# Nanobody swaps against an acyl carrier protein

The target was the acyl carrier protein of *Anaerosolibacter carboniphilus*.

Target sequence: MLRNTTIKEMIQKSFDSLYESGMIENKIIATDDTVLIGPGSELDSVAFVTLFVDIEDRLRVETNEEIYLVLNEIHDFNPKENYLTVSVLIAFIENLLDGMR

Starting nanobody, numbered sequentially along the chain: QVQLVESGGGSVQAGGSLRLSCAASGVKLSQYDTGWFRQAPGKQREFVAAIIESTGDTYYADSVKGRFTITRDNAKNTMYLQMDSLKPEDTAVYYCNALDLGGDAPGWLYWGQGTQVTVSS

Modelled complex:
């Protein structure tokens, strides 16, 4: 199912949902350099958790699997950085999906 | 080992009240932004309420403003959601969370297992 949809497009849909709901004041474009946690992030705590929940839900729909985005595991996936970008999140999701094959 | 455990859910008639608790162990909630989300059958999880640790500010979803109150008791390491004037559309599994965007704590985001709230007409 997910094979026909890019993970970045899914993340963009989640950002768009946040904007449409009023969780963020401005549209955010999902690029490899977009910061989710750390300096330069446009997300407060409420928006960030809502974003992750929305991405998780989209992943569960696309894969029909119980998928959890465990932030501690994502942090351990990129241990040298105190911040999280869209590119790191995409790489983590790709790794997670490959483990399911 | 970090755990968040919700309790206080149950069944209540519309117009009634419930108080949910989120007891934490392995971390001090006073060091985290904390909040509640809920998920109704067939719907995505949605934001309900939050406390920002650095400022003490509280935030509520429009659907619950004026009816729900989020609080925290640091001495008990427990967060609460007081739910008044309950409606059938409040029926959902309620989850608490704790988030540290600073990246200094062990782990950035923790979730509880959820507690069911059912509001009948």
């Amino acid at each position: 199912m997910l094979r026909n949809t890019t993970i970045k497009e899914m993340i963009q849909k989640s950002f768009d949902s946040l904007y449409e709901s009023g969780m963020i004041e401005n549209k955010i474009i999902a690029t490899d350099d977009t910061v989710l946690i750390g300096p330069g992030s446009e997300l407060d705590s409420v928006a960030f958790v809502t974003l992750f929940v929305d991405i998780e839900d989209r992943l569960r729909v696309e894969t029909n699997e119980e998928i959890y985005l465990v932030l501690n595991e994502i942090h351990d996936f990129n241990p040298k950085e105190n911040y999280l970008t869209v590119s790191v999140l995409i790489a983590f999701i790709e790794n997670l999906l490959d483990g399911m094959r | 080992q970090v755990q968040l455990v919700e309790s206080g859910g149950g069944s209540v008639q519309a117009g009634g009240s419930l108080r949910l608790s989120c007891a934490a162990s392995g971390v001090k909630l006073s060091q985290y932004d904390t909040g509640w989300f809920r998920q109704a059958p067939g719907k995505q999880r949605e934001f309900v309420a939050a406390i920002i640790e650095s400022t003490g500010d509280t935030y509520y979803a429009d659907s619950v403003k004026g009816r729900f109150t989020i609080t925290r008791d640091n001495a008990k390491n427990t967060m609460y959601l007081q739910m008044d004037s309950l409606k059938p559309e409040d029926t959902a599994v309620y989850y608490c969370n704790a988030l540290d965007l600073g990246g200094d704590a062990p782990g950035w985001l923790y979730w509880g297992q959820g507690t069911q709230v059912t509001v009948s007409s």

All structures and binding effects here were computed rather than measured, and could be mistaken.

## Round 1: L101I

The binder's Leu101, in CDR3, lay against the target's Ile37, Ser45 and Phe48. The takeaway for L101I was that predicted binding held steady. Isoleucine kept only Ser45, which suggested that the other contacts counted for little. The starting design remained the incumbent.

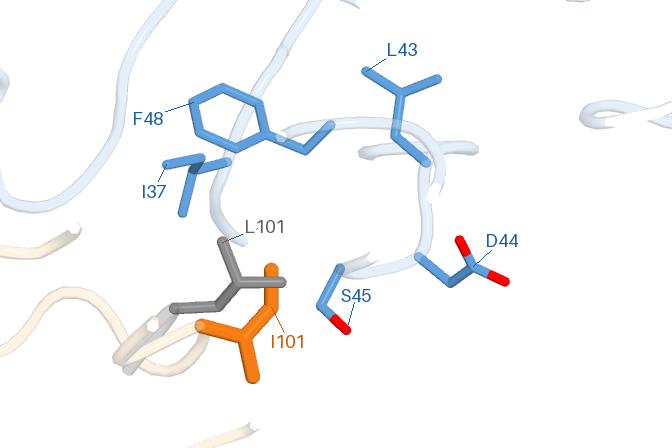
L101I near target Ile37, Ser45 and Phe48, with the old side chain gray, the new one orange and target residues blue. Only one of the repeated predictions is pictured each time, with dashes for its possible hydrogen bonds; the discussion ignores those that don't recur across predictions.

## Round 2: A50K

Ala50, in the binder's CDR2, just grazed the target's Val46. The A50K change hurt predicted binding and was dropped. The variant could not be placed reliably, perhaps because a long, charged side chain had no room beside that valine.

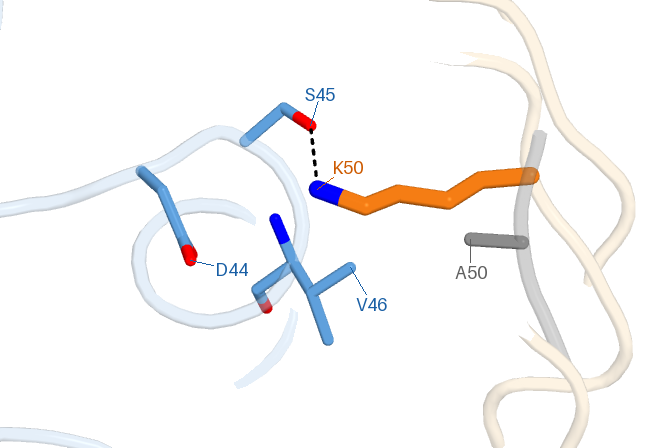
A50K with target Asp44, Ser45 and Val46.

## Round 3: L109F

The binder's Leu109, in CDR3, rested on the target's Leu71. Binding after L109F was predicted to be weaker, so leucine stayed. No dependable binding mode emerged; the rigid ring may have fitted less well, though it was also hydrophobic.

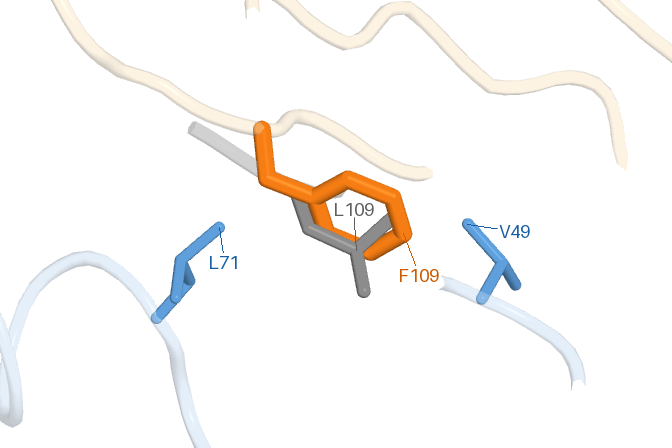
L109F with target Val49 and Leu71.

## Round 4: L99S

Leu99, in the binder's CDR3, sat against the target's Ser45, Phe48 and Val49. The L99S variant's affinity was estimated to be far below the incumbent's, and it was discarded. Its placement was uncertain, but a small polar residue would plausibly have left this largely greasy patch poorly covered.

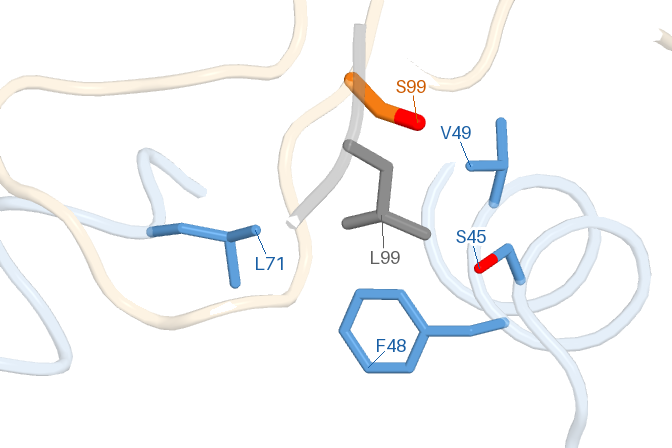
L99S with target Ser45, Phe48, Val49 and Leu71.

## Round 5: D33V

The binder's Asp33, in CDR1, nestled against the target's Ser45 and hydrogen-bonded to it. The prediction classed D33V as strongly affinity-reducing, and aspartate stayed. There was no trustworthy complex to inspect, but valine's side chain could not have made that bond.

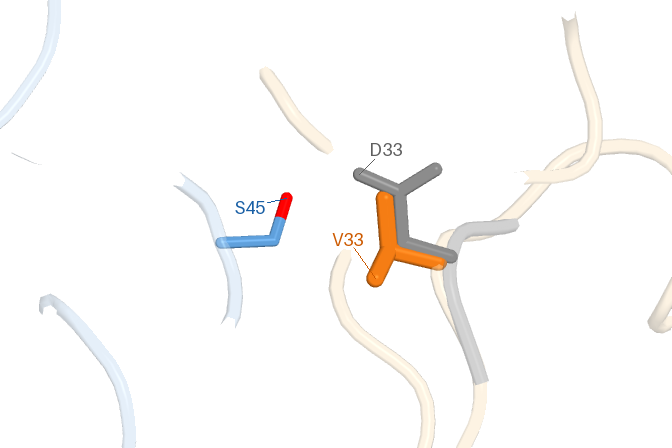
D33V beside target Ser45, with the variant laid onto the earlier design's pose.

## Round 6: D33E

Next, the same binder aspartate, partner to the target's Ser45, was lengthened by a methylene. The takeaway for D33E was that predicted binding deteriorated sharply, and the swap was rejected. The docking was again unreliable. Since the charge was preserved, the carboxylate's exact reach probably mattered.

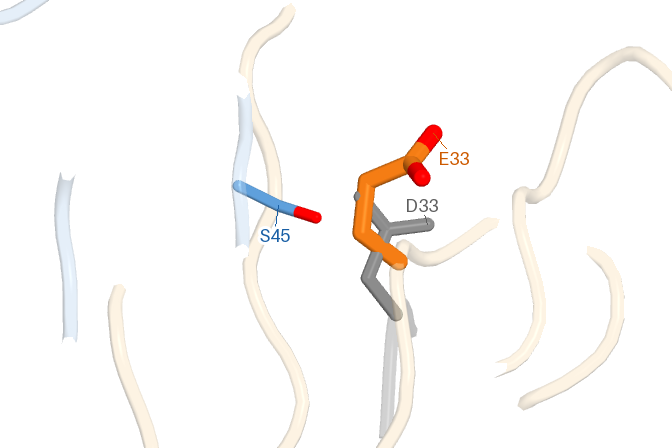
D33E beside target Ser45.

## Round 7: A105Y

Ala105, in the binder's CDR3, had no lasting contact with the target. The A105Y change helped predicted binding, and this variant became the incumbent.

Tyrosine lay against the target's Ile37, His75, Asn82, Tyr83 and Leu84, and hydrogen-bonded to the His75 backbone. Its broad ring and polar tip probably suited this mixed hydrophobic and polar patch. The rest of CDR3 adjusted: Pro106 gained target His75 and Trp108 settled against Asn72, while Leu99 lost Phe48, Leu101 lost Ser45 and Trp108 lost Ile37.

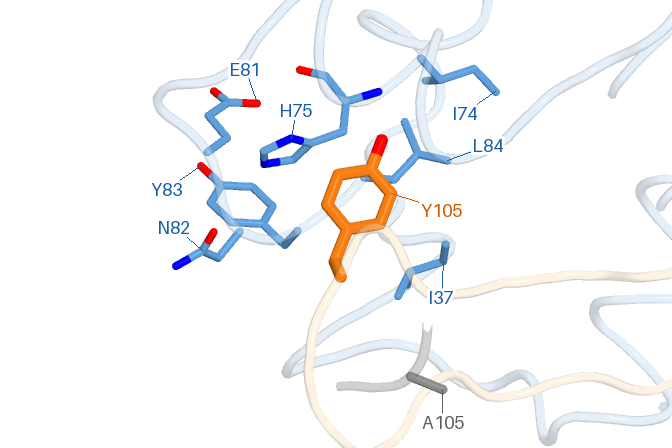
A105Y among target Ile37, His75, Asn82, Tyr83 and Leu84, with the old binder laid onto the new pose.

## Round 8: Y105D

The binder's new Tyr105, spanning the target's Ile37, His75 and the loop around Tyr83, was swapped for aspartate. Binding after Y105D was predicted to be weaker, so tyrosine stayed.

Aspartate only brushed target His75, and was presumably too short and polar to cover the patch. The binder's Leu99, Leu101 and Leu109 picked up contacts, but its framework Arg45 lost salt bridges to target Glu56 and Asp57 and a backbone hydrogen bond to Asp57.

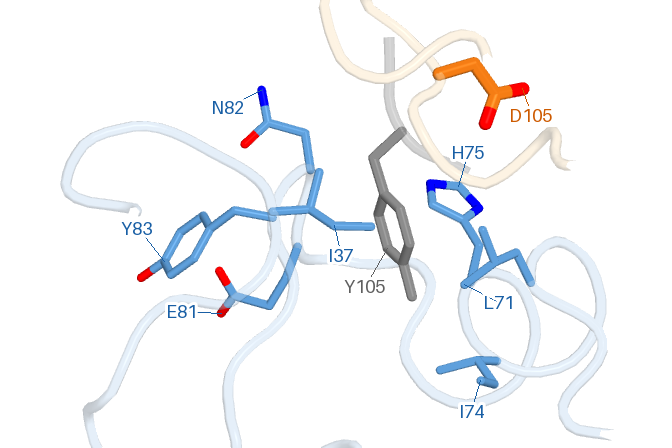
Y105D with target Ile37, His75, Asn82 and Tyr83.

## Round 9: D33S

The binder's Asp33, still hydrogen-bonded to the target's Ser45, was changed to serine. The D33S variant's affinity was estimated to be far lower than the incumbent's, and it was set aside. Serine still bonded to Ser45 but no longer fitted snugly against it. Taken with valine and glutamate, this suggested that the site wanted both aspartate's charge and its length.

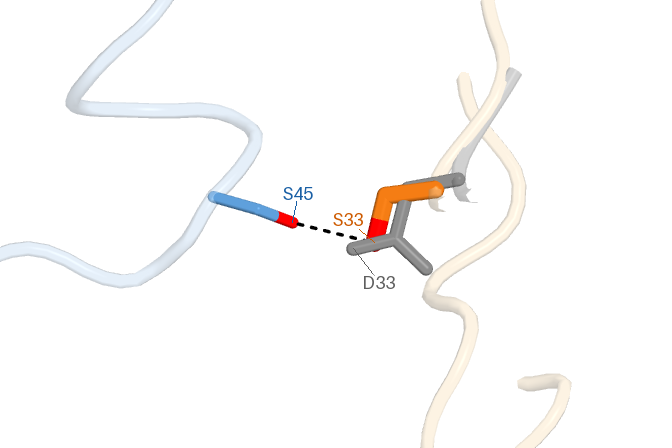
D33S beside target Ser45.

## Round 10: Y105E

Glutamate took the place of the binder's Tyr105, which had covered the target patch from Ile37 to Leu84. Y105E was classed as strongly affinity-reducing in the prediction and was not kept.

Glutamate made no persistent target contact. The binder's Leu99 regained target Phe48, but its Arg45 again lost its links to Glu56 and Asp57. Extra length evidently could not replace the ring, and a negative charge may have been unwelcome near the target's Glu81.

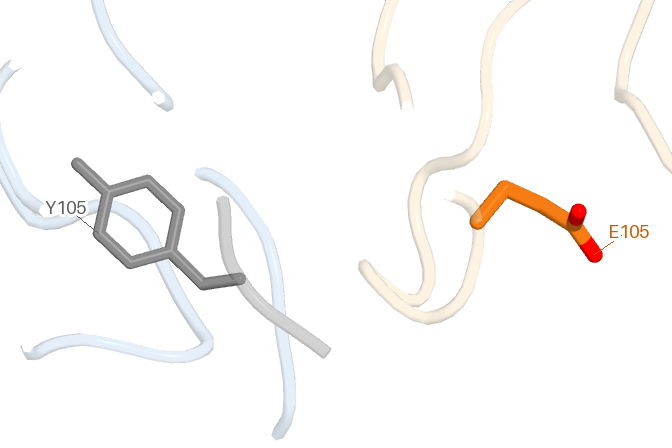
Y105E, with the old binder laid onto the new pose and no target residue close enough to draw.

## Round 11: L99V

In the incumbent, the binder's Leu99 touched the target's Ser45 and Val49. The takeaway for L99V was that predicted binding improved, making this the new incumbent.

Valine kept both contacts. The binder's Tyr105 also reached target Glu81, while Leu101 lost Ile37, and Pro106 and Trp108 eased away from Asn72. Unlike serine, valine was still hydrophobic, and its smaller size may have let CDR3 settle better.

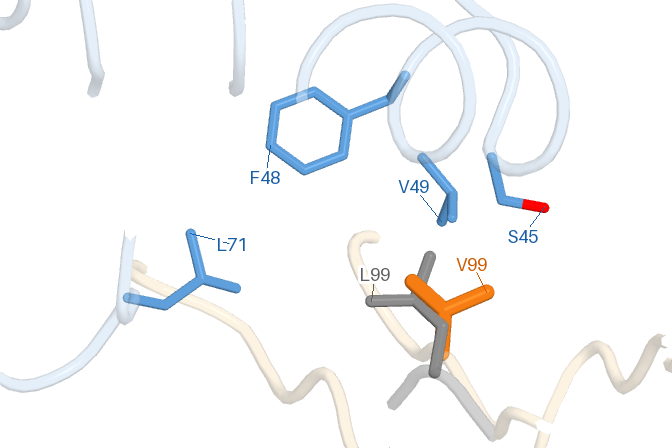
L99V with target Ser45, Phe48, Val49 and Leu71.

## Round 12: D33Y and G107W

The binder's Asp33 was bonded to the target's Ser45, and its CDR3 Gly107 grazed the target's Leu71. Together, D33Y and G107W hurt predicted binding, and neither was kept.

Tyr33 touched target Ser45, Val46 and Val49 without the hydrogen bond. Trp107 spread over Ile37, Leu71, His75, Tyr83 and Leu84, with a backbone hydrogen bond to Asn72. The binder's Leu101 and Leu109 gained contacts, but Val99 lost target Ser45 and Tyr105 lost Ile37 and Glu81. The added surface apparently did not repay those losses, although the blame could not be divided between the swaps.

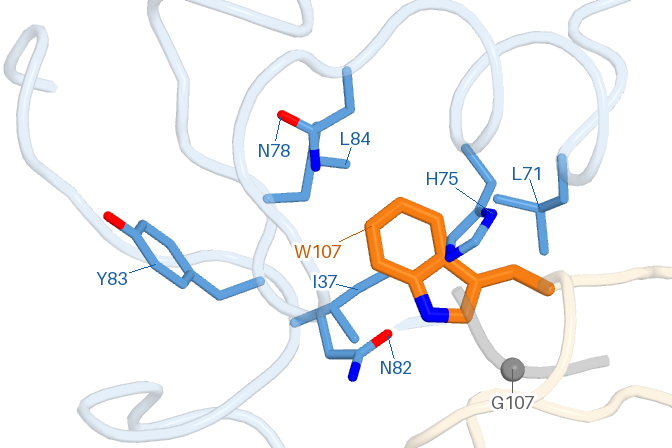
G107W with target Ile37, Leu71, His75, Tyr83 and Leu84.

## Round 13: Y105G and P106G

The binder's Tyr105 covered the target's Ile37, His75 and Glu81 through Leu84, while Pro106 leaned on Leu71 and His75. Binding after Y105G with P106G was predicted to be weaker, and the incumbent stood.

Both glycines merely skimmed the target, though the binder's Leu101 recovered target Ile37 and Trp108 recovered Asn72. The pair probably cost both contact area and loop stiffness.

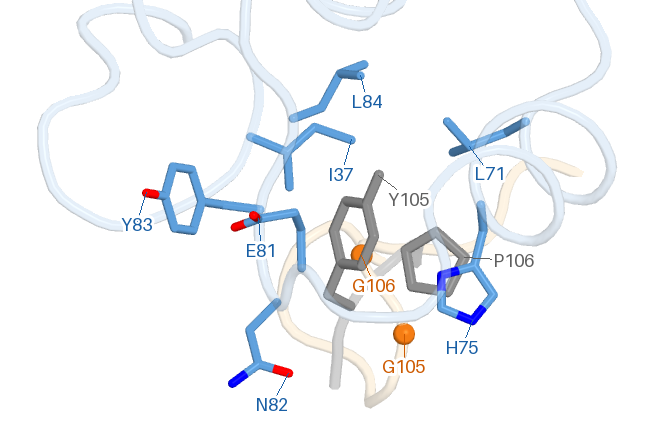
Y105G and P106G with target Ile37, Leu71, His75 and Tyr83.

## Round 14: W108M and L109Q

By now the binder's Trp108 only brushed the target's Leu71 and Asn72, and Leu109 rested on Val49. The W108M and L109Q variant's affinity was estimated to be lower than the incumbent's, so it was dropped.

Met108 lightly touched target Leu71, as Gln109 did Val49 and Leu71. The binder's Arg45 lost its salt bridge to Asp57, and Val99 lost Ser45. A polar amide may have suited this greasy surface poorly, but removing the tryptophan could equally have unsettled the loop.

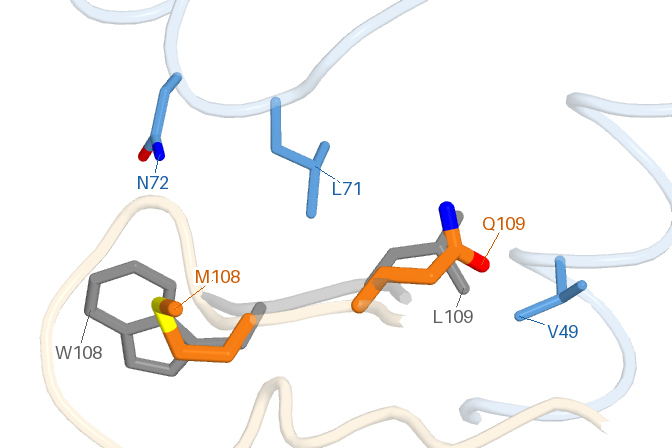
W108M and L109Q with target Val49, Leu71 and Asn72.

## Round 15: T34L and S54E

Neither Thr34 in the binder's CDR1 nor Ser54 in its CDR2 held any regular contact with the target. The prediction classed T34L with S54E as affinity-enhancing, and both passed into the incumbent. The new residues also stayed clear of the target, so contacts did not explain the gain, and neither swap could be credited alone.

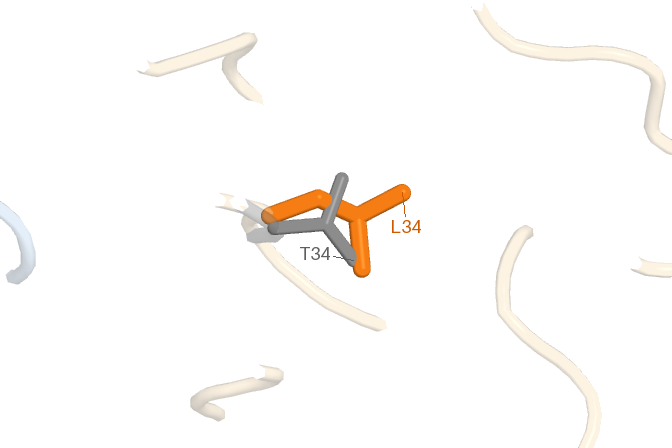
T34L, with no target residue close enough to draw.

## Round 16: I52L and E53A

In the binder's CDR2, Ile52 grazed the target's Ser45 and Val46, while Glu53 made no consistent contact. The takeaway for I52L with E53A was that predicted binding held steady, and the incumbent was retained. Leucine made the same light contacts and alanine added none, as might be expected of peripheral positions.

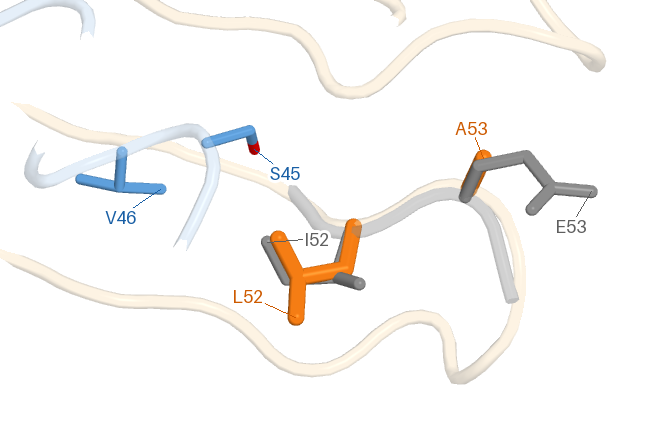
I52L and E53A with target Ser45 and Val46.

## Round 17: Q31D

Gln31, in the binder's CDR1, did not regularly meet the target. The Q31D change was neutral for predicted binding and was not adopted. Aspartate made no stable contact either, so its charge probably lay too far away to matter.

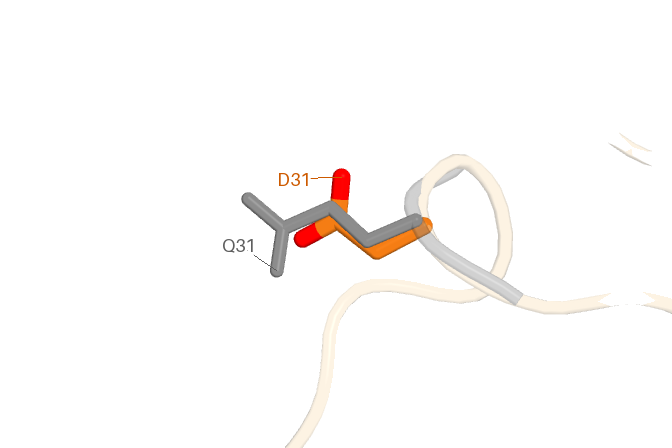
Q31D, with no target residue close enough to draw.

## Round 18: G107I

The binder's Gly107, just touching the target's Leu71, was swapped on its own. Binding after G107I was predicted to be weaker, and glycine stayed.

Isoleucine reached target Ile37 and Leu71, but the binder's Ala50 lost Val46, Tyr105 lost Glu81 and Pro106 lost Leu71. As in the tryptophan variant, bulk here seemed to make its contacts at its neighbors' expense.

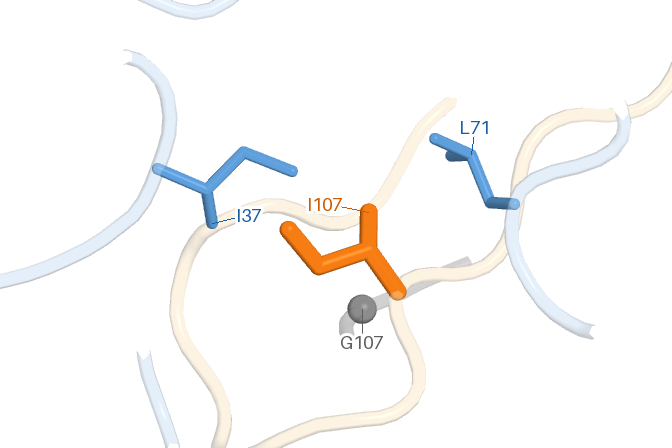
G107I with target Ile37 and Leu71.

## The best design

The best design came from round 15 and carried T34L, S54E, L99V and A105Y. It was predicted to bind far better than the start, with a confidently modelled interface.

Final sequence: QVQLVESGGGSVQAGGSLRLSCAASGVKLSQYDLGWFRQAPGKQREFVAAIIEETGDTYYADSVKGRFTITRDNAKNTMYLQMDSLKPEDTAVYYCNAVDLGGDYPGWLYWGQGTQVTVSS

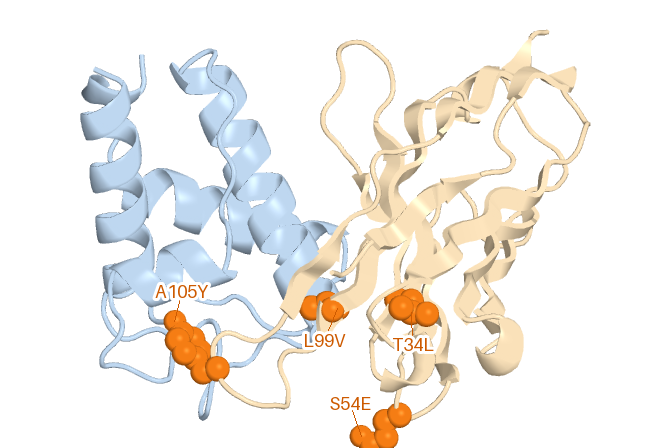
The whole final complex, with the target pale blue, the binder pale orange and side chains that differ from the start as orange spheres.

## What this target wants

The predictions favored aspartate at binder position 33, hydrogen-bonded to target Ser45, and a compact hydrophobe at 99, against Ser45 and Val49, where valine did best. At 105 they favored tyrosine, spread over target Ile37, His75 and Glu81 through Leu84, with Pro106 alongside. Leucine suited 109, and either leucine or isoleucine served at 101. Leu34 and Glu54 were favored as a pair, for reasons the contacts did not reveal.

The binder's framework supplied much of the remaining modelled interface, though these residues were never swapped. Phe37, Phe47 and Trp111 together covered target Met23, Val46, Val49, Thr50 and Val53. Gln44 rested on Asp57, and Arg45 formed salt bridges with Glu56 and Asp57.

The predictions disfavored every replacement tried for the binder's Asp33, as well as lysine at 50, serine at 99, acids at 105, bulk at 107 and phenylalanine at 109. Paired glycines at 105 and 106, and Met108 with Gln109, also fared worse. Overall, they favored filling unused target surface without displacing the contacts already in place.